Student: The target is a polymerase nucleotidyl transferase domain-containing protein from Chloroflexota, possibly just one domain of it: MNFDQIRQFAPQLFKIAQKYGILKIYVFGSIARGNSTLQSDVDFLVEMQEGRSLFGIAGFGYEAEKLLGIRVDVVPLSTLVHINDQEFVVNIQKEAIAL

The starting binder is a nanobody: QVQLQESGGGLVMTGGSLRLSCAVSGRTDNIAGMAWFRQAPGKEREFVSGMILSDGKTYSADSVKDRFTISRDKTKNTVYLQMNSLKPEDTAVYYCAALVDRLPGYGQLGGYISYWGQGTQVTVSS

Here is the predicted structure of the unmutated complex.
């Protein structure tokens, strides 16, 4: 699945995101770089509403996988702030594409 | 990699109590959190209660926060949901979920994969 295919699902993904307290959705990883395969997961970076628990990620992941028919990874933006590898963080932020 | 099996559901009268169990097996070393969700007929699946395993902090939906308590038995790899003061609107299939670090070498960076049990039915009658 490529980025343009995922973007066609953006309205439905935003609806799921709103239900689970997710304010913004980005795509990163192989799909964002344009080198995904048929076996590639979808990597989502999400901004969680303040005070929302990490467990909205489980709900979003379940419904996103059901919608897209492929496995998804969900990374909360808040976990990036705890990363000591600044080069890795910069690379994710550079490649991430907002839905 | 992670298998979840719920149990303890059933029929109970309004005001009653139930304790749900979720037995966790497989590769449990990368589980960051455990949670309970529920899905009523014709409704979307919704968050009920969850626990972050590293520090034991718990979170609950407002509709259940004074009535339901999540807990864990580390020695049995089992997570519980104690449900008190049950109401007809609590009727649903209850699902156990595990939030697993996908890339343990990159833990916080690799994102999370959710694993789900098959669900257990809770029916609260008037």
């Amino acid at each position: 699945m490529n980025f343009d295919q995922i973007r066609q699902f953006a309205p439905q993904l935003f609806k799921i995101a709103q239900k689970y307290g997710i304010l913004k959705i980005y795509v990163f990883g192989s799909i964002a770089r344009g080198n995904s395969t048929l076996q590639s997961d979808v990597d989502f970076l999400v901004e969680m509403q303040e005070g929302r628990s990490l467990f909205g990620i489980a709900g979003f992941g379940y419904e996103a996988e059901k919608l897209l028919g492929i496995r998804v990874d969900v990374v909360p933006l808040s976990t990036l702030v705890h990363i000591n590898d600044q080069e890795f963080v910069v690379n994710i932020q550079k490649e991430a594409i907002a839905l | 990699q992670v298998q979840l099996q719920e149990s303890g559901g059933g029929l109970v009268m309004t005001g009653g109590s139930l304790r749900l169990s979720c037995a966790v097996s497989g590769r449990t070393d990368n589980i960051a959190g455990m949670a309970w969700f529920r899905q009523a007929p014709g409704k979307e699946r919704e968050f009920v209660s969850g626990m972050i395993l590293s520090d034991g902090k718990t979170y609950s939906a407002d509709s259940v926060k004074d009535r339901f308590t999540i807990s864990r038995d580390k020695t049995k790899n089992t997570v519980y949901l104690q449900m008190n003061s049950l109401k007809p609107e609590d009727t649903a299939v209850y699902y156990c979920a595990a939030l697993v670090d996908r890339l343990p070498g990159y833990g916080q960076l690799g994102g999370y994969i959710s694993y789900w049990g098959q669900g257990t039915q809770v029916t609260v009658s008037s």

Where do they meet?

Tutor: Numbering sequentially along each chain, the binder's framework, CDR1 and CDR2 cover a helical face of the target bearing Phe55, Ala58 and Tyr62. CDR3 reaches across to the target's Asp73 to Pro76 strand and on toward Phe88. All structures and outcomes here are computed, not measured. Each round mutates the parent, the best design so far.

Student: Which way does S114R shift affinity?

Tutor: Downward, by prediction, so the parent stays. The binder's Ser114, in CDR3, rests against target Ala58, whereas the arginine variant has no reliable pose. A long, charged side chain may not fit beside that helix.

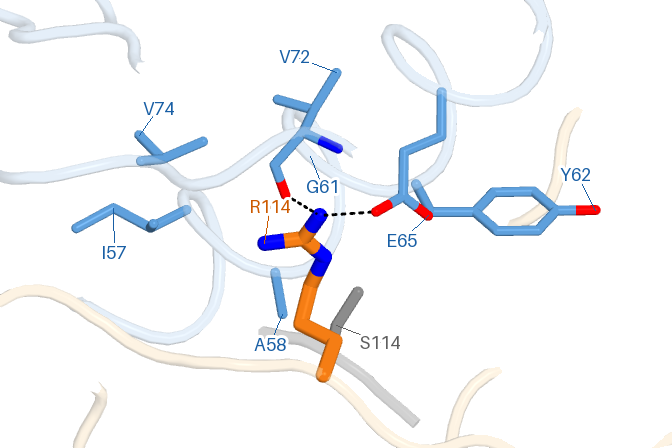
S114R near target Ala58, Gly61 and Tyr62, with the old side chain gray, the new one orange and target residues blue. Throughout, dashed lines are the polar contacts of just the one model drawn; the text goes by what most predictions agree on, which may be fewer bonds.

Student: After I113R, next door, does binding go down?

Tutor: No, it is predicted to rise sharply, and this becomes the parent. The binder's Ile113 only grazes target Asp73. Arginine forms salt bridges with target Asp41 and Asp73 and lies against Arg71. Pairing with the acids apparently outweighs the nearby positive charge.

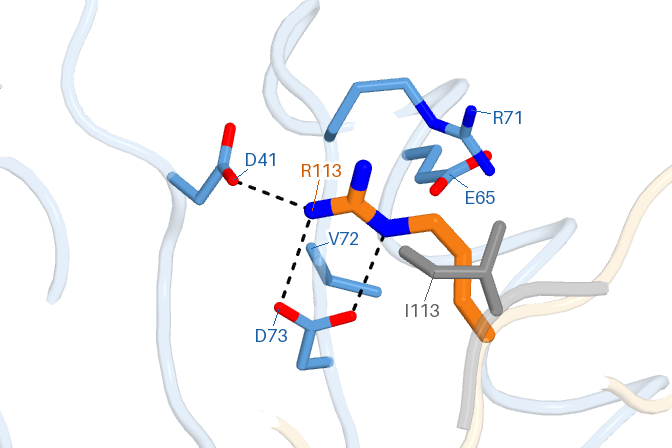
I113R with target Asp41, Arg71 and Asp73.

Student: Does G105Y+G110P compromise recognition?

Tutor: No, predicted recognition improves, and both CDR3 mutations carry forward. The binder's Gly105 has no stable contact, while tyrosine packs against target Phe28, Asp43, Val75 and Phe88 and hydrogen-bonds to Asp43. Gly110 skims the target's strands, while proline meets Thr79. Added packing and a stiffer loop could each help, but their shares are unknown.

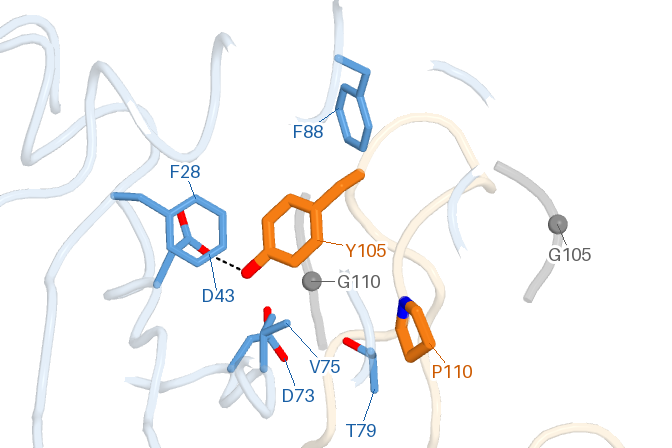
G105Y+G110P with target Phe28, Asp43, Thr79 and Phe88, the old binder overlaid on the new pose.

Student: Would you call Y112N a stronger or weaker binder?

Tutor: Weaker in the model, so it is dropped. In CDR3, Tyr112 packs against target Ile57 and Pro76 and makes a backbone hydrogen bond with Val74. Asparagine keeps that bond but leans on target Asp73 instead, and the pose shifts. It is probably too small and polar for the ring's hydrophobic seat.

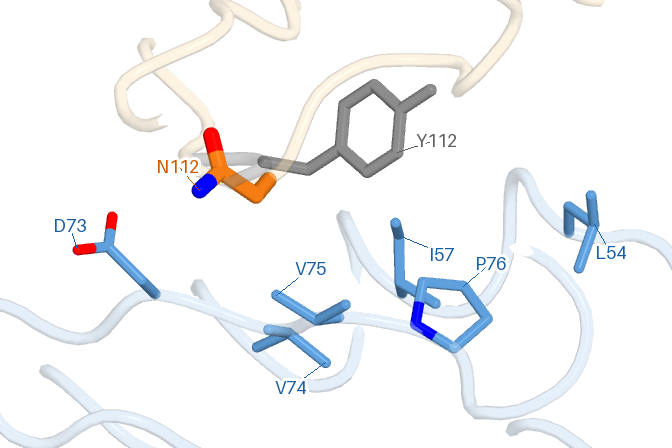
Y112N with target Ile57, Asp73, Val74 and Pro76.

Student: With G111A, does the binder hold on any differently?

Tutor: Not really; the predicted hold is similar, and the parent stays. Glycine and alanine at this CDR3 position both just brush target Asp73, Val74 and Val75. Some neighboring contacts rearrange, but the added methyl finds little to grip.

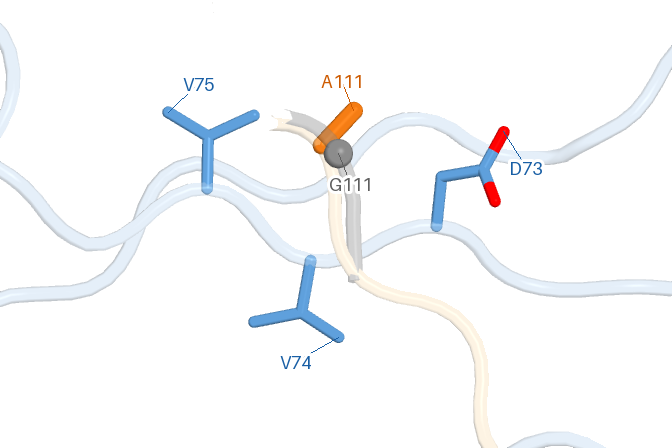
G111A with target Asp73, Val74 and Val75.

Student: In which direction does Y105F+L109F move affinity?

Tutor: Predicted affinity drops, so neither is kept. The binder's Tyr105 loses its packing and its hydrogen bond to target Asp43. Leu109, also in CDR3, lies against target Val75, Leu80, Ile83 and Phe88, but neither phenylalanine keeps a stable contact. The missing hydroxyl, the extra bulk, or both could unsettle the loop.

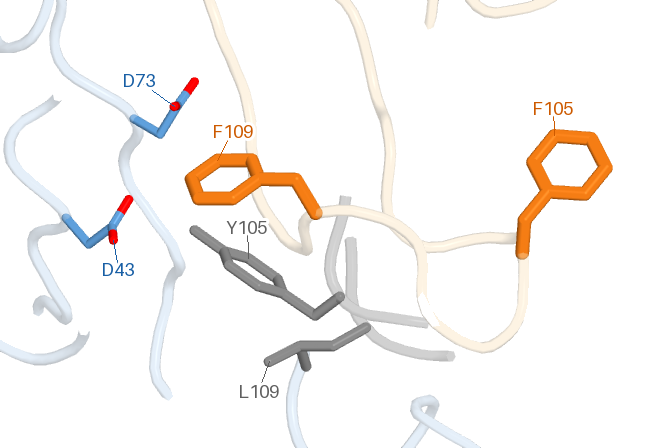
Y105F+L109F with target Asp43 and Asp73, the old binder overlaid on the new pose.

Student: Does binding fall after P104L?

Tutor: No, modelled binding rises, giving a new parent. Pro104, in CDR3, hardly reaches target Asp73, while leucine packs against it, as binder Arg102 now does too. Binder Leu109 gains target Phe28, and Tyr105 trades Phe28 and Asp43 for Ile92. Removing proline may let the loop settle better, even without the Asp43 hydrogen bond.

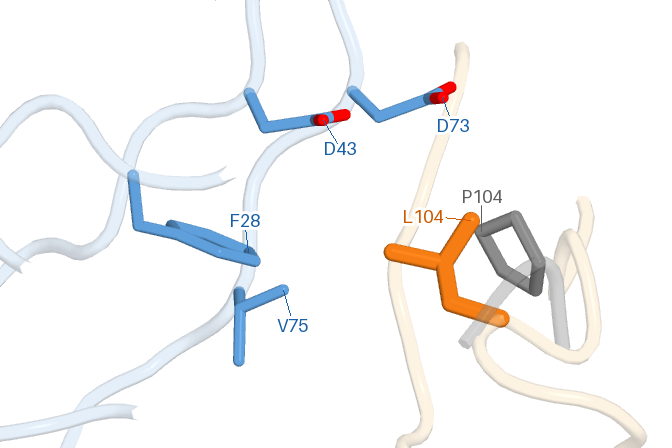
P104L with target Phe28, Asp43, Asp73 and Val75.

Student: Is recognition compromised by I52V+R113W?

Tutor: Yes, severely in the prediction, and the pair is dropped. In CDR2, valine contacts target Phe55 as Ile52 does. At binder position 113, tryptophan packs against target Arg71 and Asp73 and hydrogen-bonds to Asp73, but the salt bridges vanish. The lost charge is the likelier cause, though this round cannot separate the mutations.

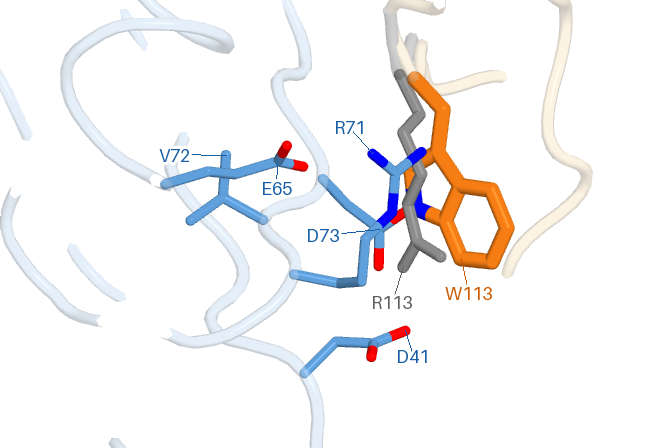
R113W with target Asp41, Arg71 and Asp73.

Student: Is Y112R stronger or weaker than the parent?

Tutor: Much weaker, as computed, so tyrosine stays. In this parent its ring lies against target Leu54, Ile57 and Pro76. Arginine retains only the backbone bond to Val74. Binder Tyr105 finds new hydrogen bonds to target Arg33 and Glu95, but these apparently cannot replace the hydrophobic packing.

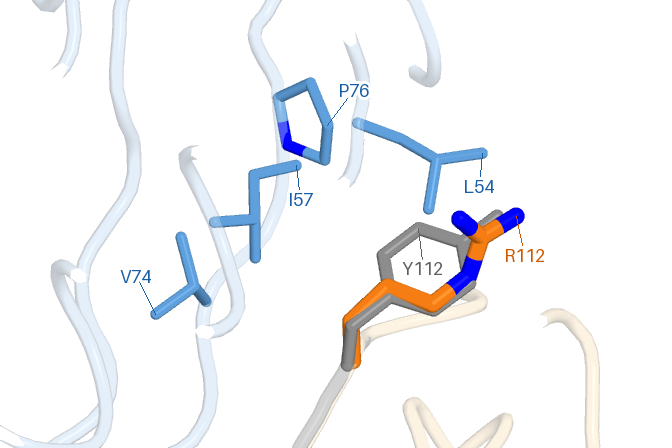
Y112R with target Leu54, Ile57, Val74 and Pro76.

Student: If we swap in L109F+Y112F, does the hold change?

Tutor: Yes, the predicted hold loosens greatly, and both are discarded. Binder Phe109 keeps leucine's contacts with target Phe28 and Phe88 but exchanges Val75 for Asp43. Phe112 keeps target Ile57, Pro76 and the backbone bond but loses Leu54. Binder Tyr105 and Gln108 also leave target Phe88. The larger residue at 109 may displace them, but either mutation could be responsible.

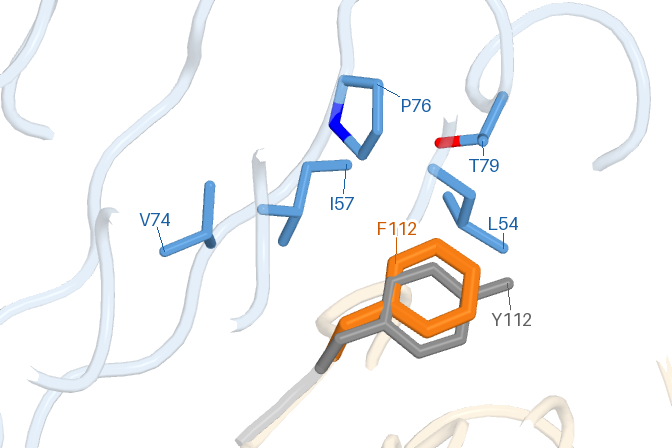
Y112F with target Leu54, Ile57, Val74 and Pro76.

Student: Which way does L99V move affinity?

Tutor: Neither way; predicted affinity is about level, and the parent stays. Leu99, early in CDR3, touches target Leu54 and Ala58. The shorter valine keeps only Leu54, which suggests that the Ala58 contact is dispensable here.

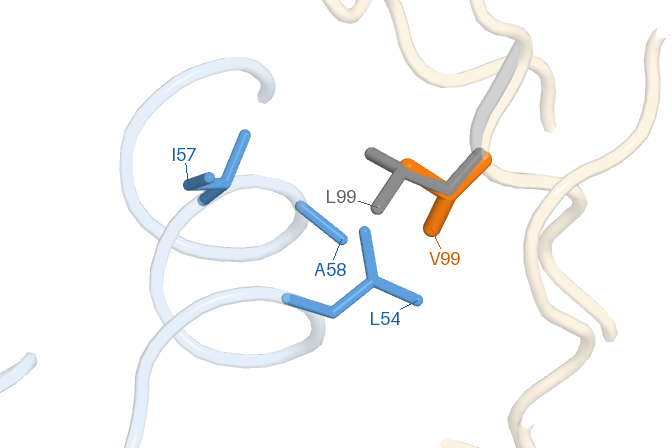
L99V with target Leu54, Ile57 and Ala58.

Student: Does binding go down with R113W alone?

Tutor: Yes, steeply by prediction, so it is dropped. Where the binder's arginine pairs with target Asp41 and Asp73, tryptophan leaves the complex without a dependable pose. Its contacts are therefore uncertain, but this mutation suffices for a large loss without I52V.

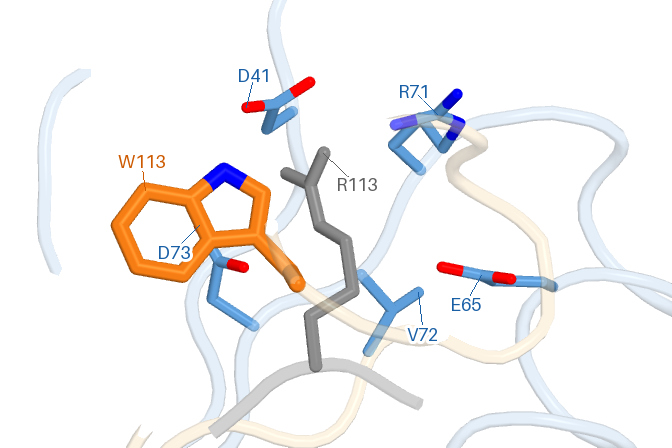
R113W with target Asp41, Arg71 and Asp73, the variant overlaid on the parent's pose.

Student: Does Y112R+R113K harm recognition?

Tutor: Yes, predicted recognition suffers badly, and the parent stays. Binder Arg112 again gives up the ring's packing. Lys113 stays beside target Arg71 but, despite its charge, bridges to neither aspartate. Arginine's broad tip may span them better, although Y112R is so damaging alone that lysine's own cost is unclear.

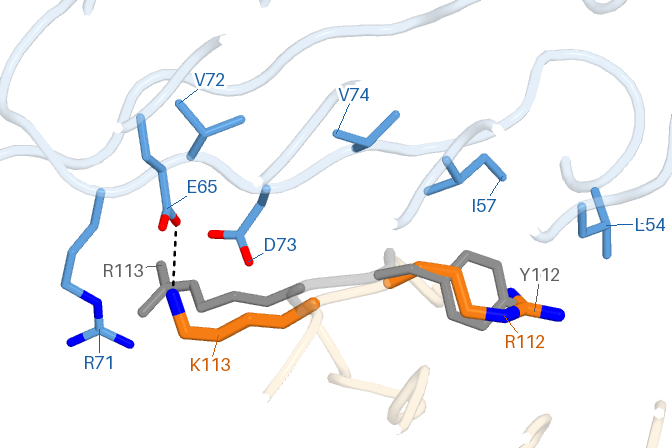
Y112R+R113K with target Leu54, Ile57, Arg71 and Asp73.

Student: Would Y59S make a stronger or weaker binder?

Tutor: Neither; it is computed to be comparable and is not adopted. Tyr59, in CDR2, lies against target Ser53 and Phe55, while serine only grazes Phe55. Binder Ala35, Phe47 and Ile52 also surround Phe55, perhaps making this ring redundant.

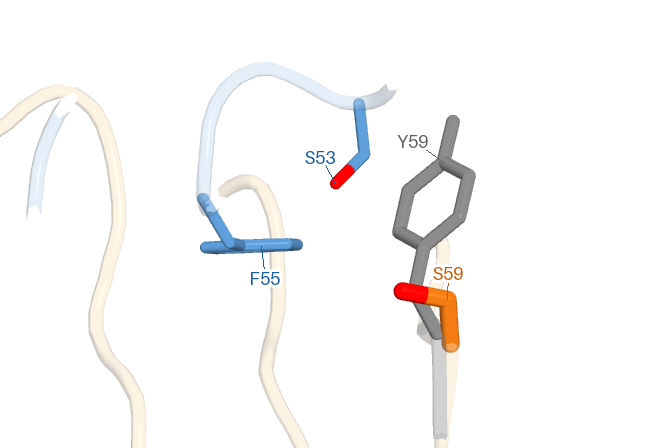
Y59S with target Ser53 and Phe55.

Student: Does M34Q alter the binder's grip?

Tutor: Not appreciably in the model, so the parent stands. Methionine and glutamine at this CDR1 position both make only glancing contact with target Phe55, leaving little to gain or lose at the interface.

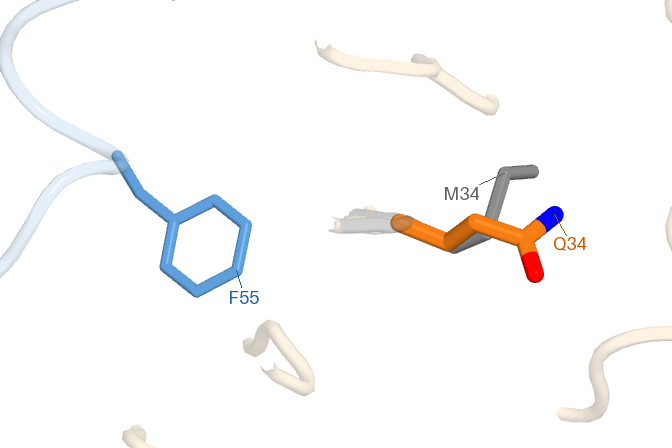
M34Q with target Phe55.

Student: Where does R113I send affinity?

Tutor: Far downward, by prediction, so arginine stays. The restored isoleucine packs against target Arg71 but cannot pair with Asp41 or Asp73, and binder Ser114 loses its hydrogen bond to the backbone of target Ala58. Even with the other mutations in place, the design seems to depend on these salt bridges.

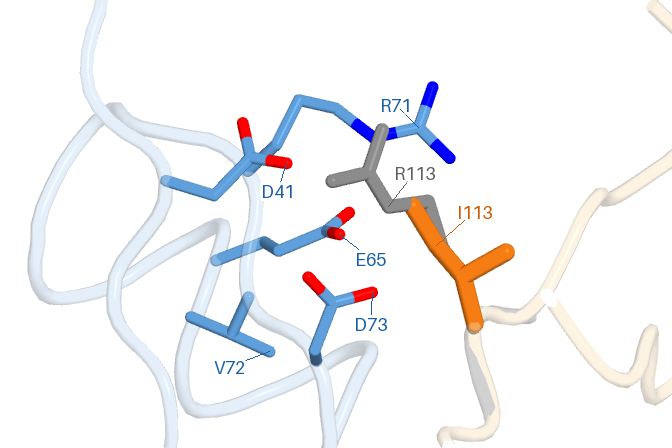
R113I with target Asp41, Arg71 and Asp73.

Student: After Y112P, is binding lower?

Tutor: Yes, predicted binding is far lower, and the mutation is dropped. The variant has no trustworthy pose, so any explanation is inference. Proline lacks both tyrosine's reach toward target Leu54, Ile57 and Pro76 and a backbone NH, which could disrupt the pairing with Val74.

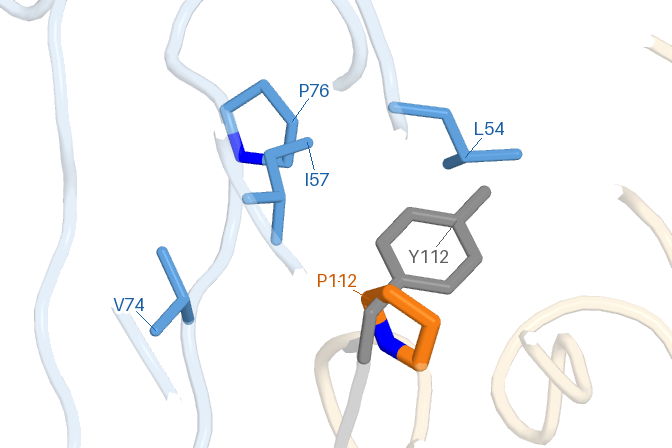
Y112P with target Leu54, Ile57, Val74 and Pro76.

Student: Does S114A compromise recognition?

Tutor: No, modelled recognition is essentially unaffected, and the parent stays. Alanine loses the binder serine's hydrogen bond to the backbone of target Ala58 but still packs against that residue. Set beside S114R, this suggests that small size matters more than the hydroxyl.

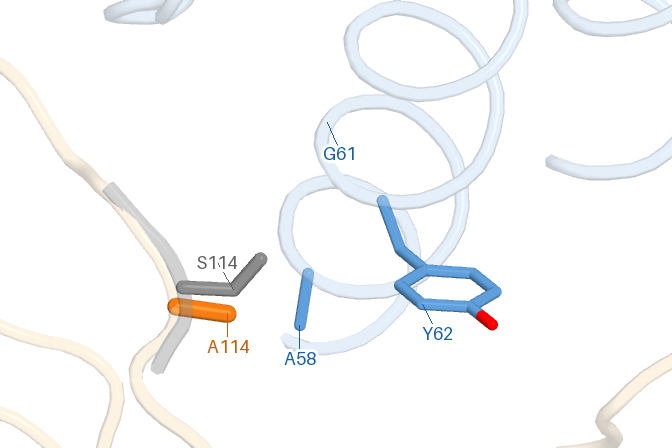
S114A with target Ala58, Gly61 and Tyr62.

Student: Which design comes out best overall?

Tutor: The one carrying P104L+G105Y+G110P+I113R, predicted to bind far better than the start, with a confidently modelled interface: QVQLQESGGGLVMTGGSLRLSCAVSGRTDNIAGMAWFRQAPGKEREFVSGMILSDGKTYSADSVKDRFTISRDKTKNTVYLQMNSLKPEDTAVYYCAALVDRLLYYGQLPGYRSYWGQGTQVTVSS

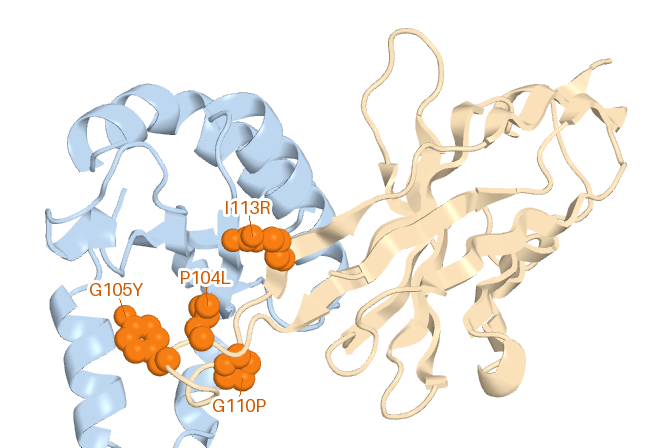
The whole final complex, with the target pale blue, the binder pale orange and side chains that differ from the start as orange spheres.

Student: So what does this target want from a binder?

Tutor: The predictions chiefly favor Arg113 in the binder, pairing with target Asp41 and Asp73, and Tyr112, covering target Leu54, Ile57 and Pro76 while its backbone bonds to Val74. They also favor binder Leu104 against target Asp73, and Tyr105 with Pro110, tested only as a pair. Binder Tyr105 and Leu109 supply hydrophobic packing around target Phe88.

On the helical side, the design keeps binder Phe37, Phe47, Arg45 and Trp116 against the face running from target Phe55 to Tyr62, though their importance is untested. Binder positions 34, 59, 99 and 111 tolerate the substitutions tried, and 114 accepts small serine or alanine.

The predictions disfavor uncharged residues at binder position 113, asparagine, arginine or proline at 112, and a long side chain like arginine at 114. Phenylalanine at 109 also calls for caution: both variants containing it fare worse, though neither isolates it.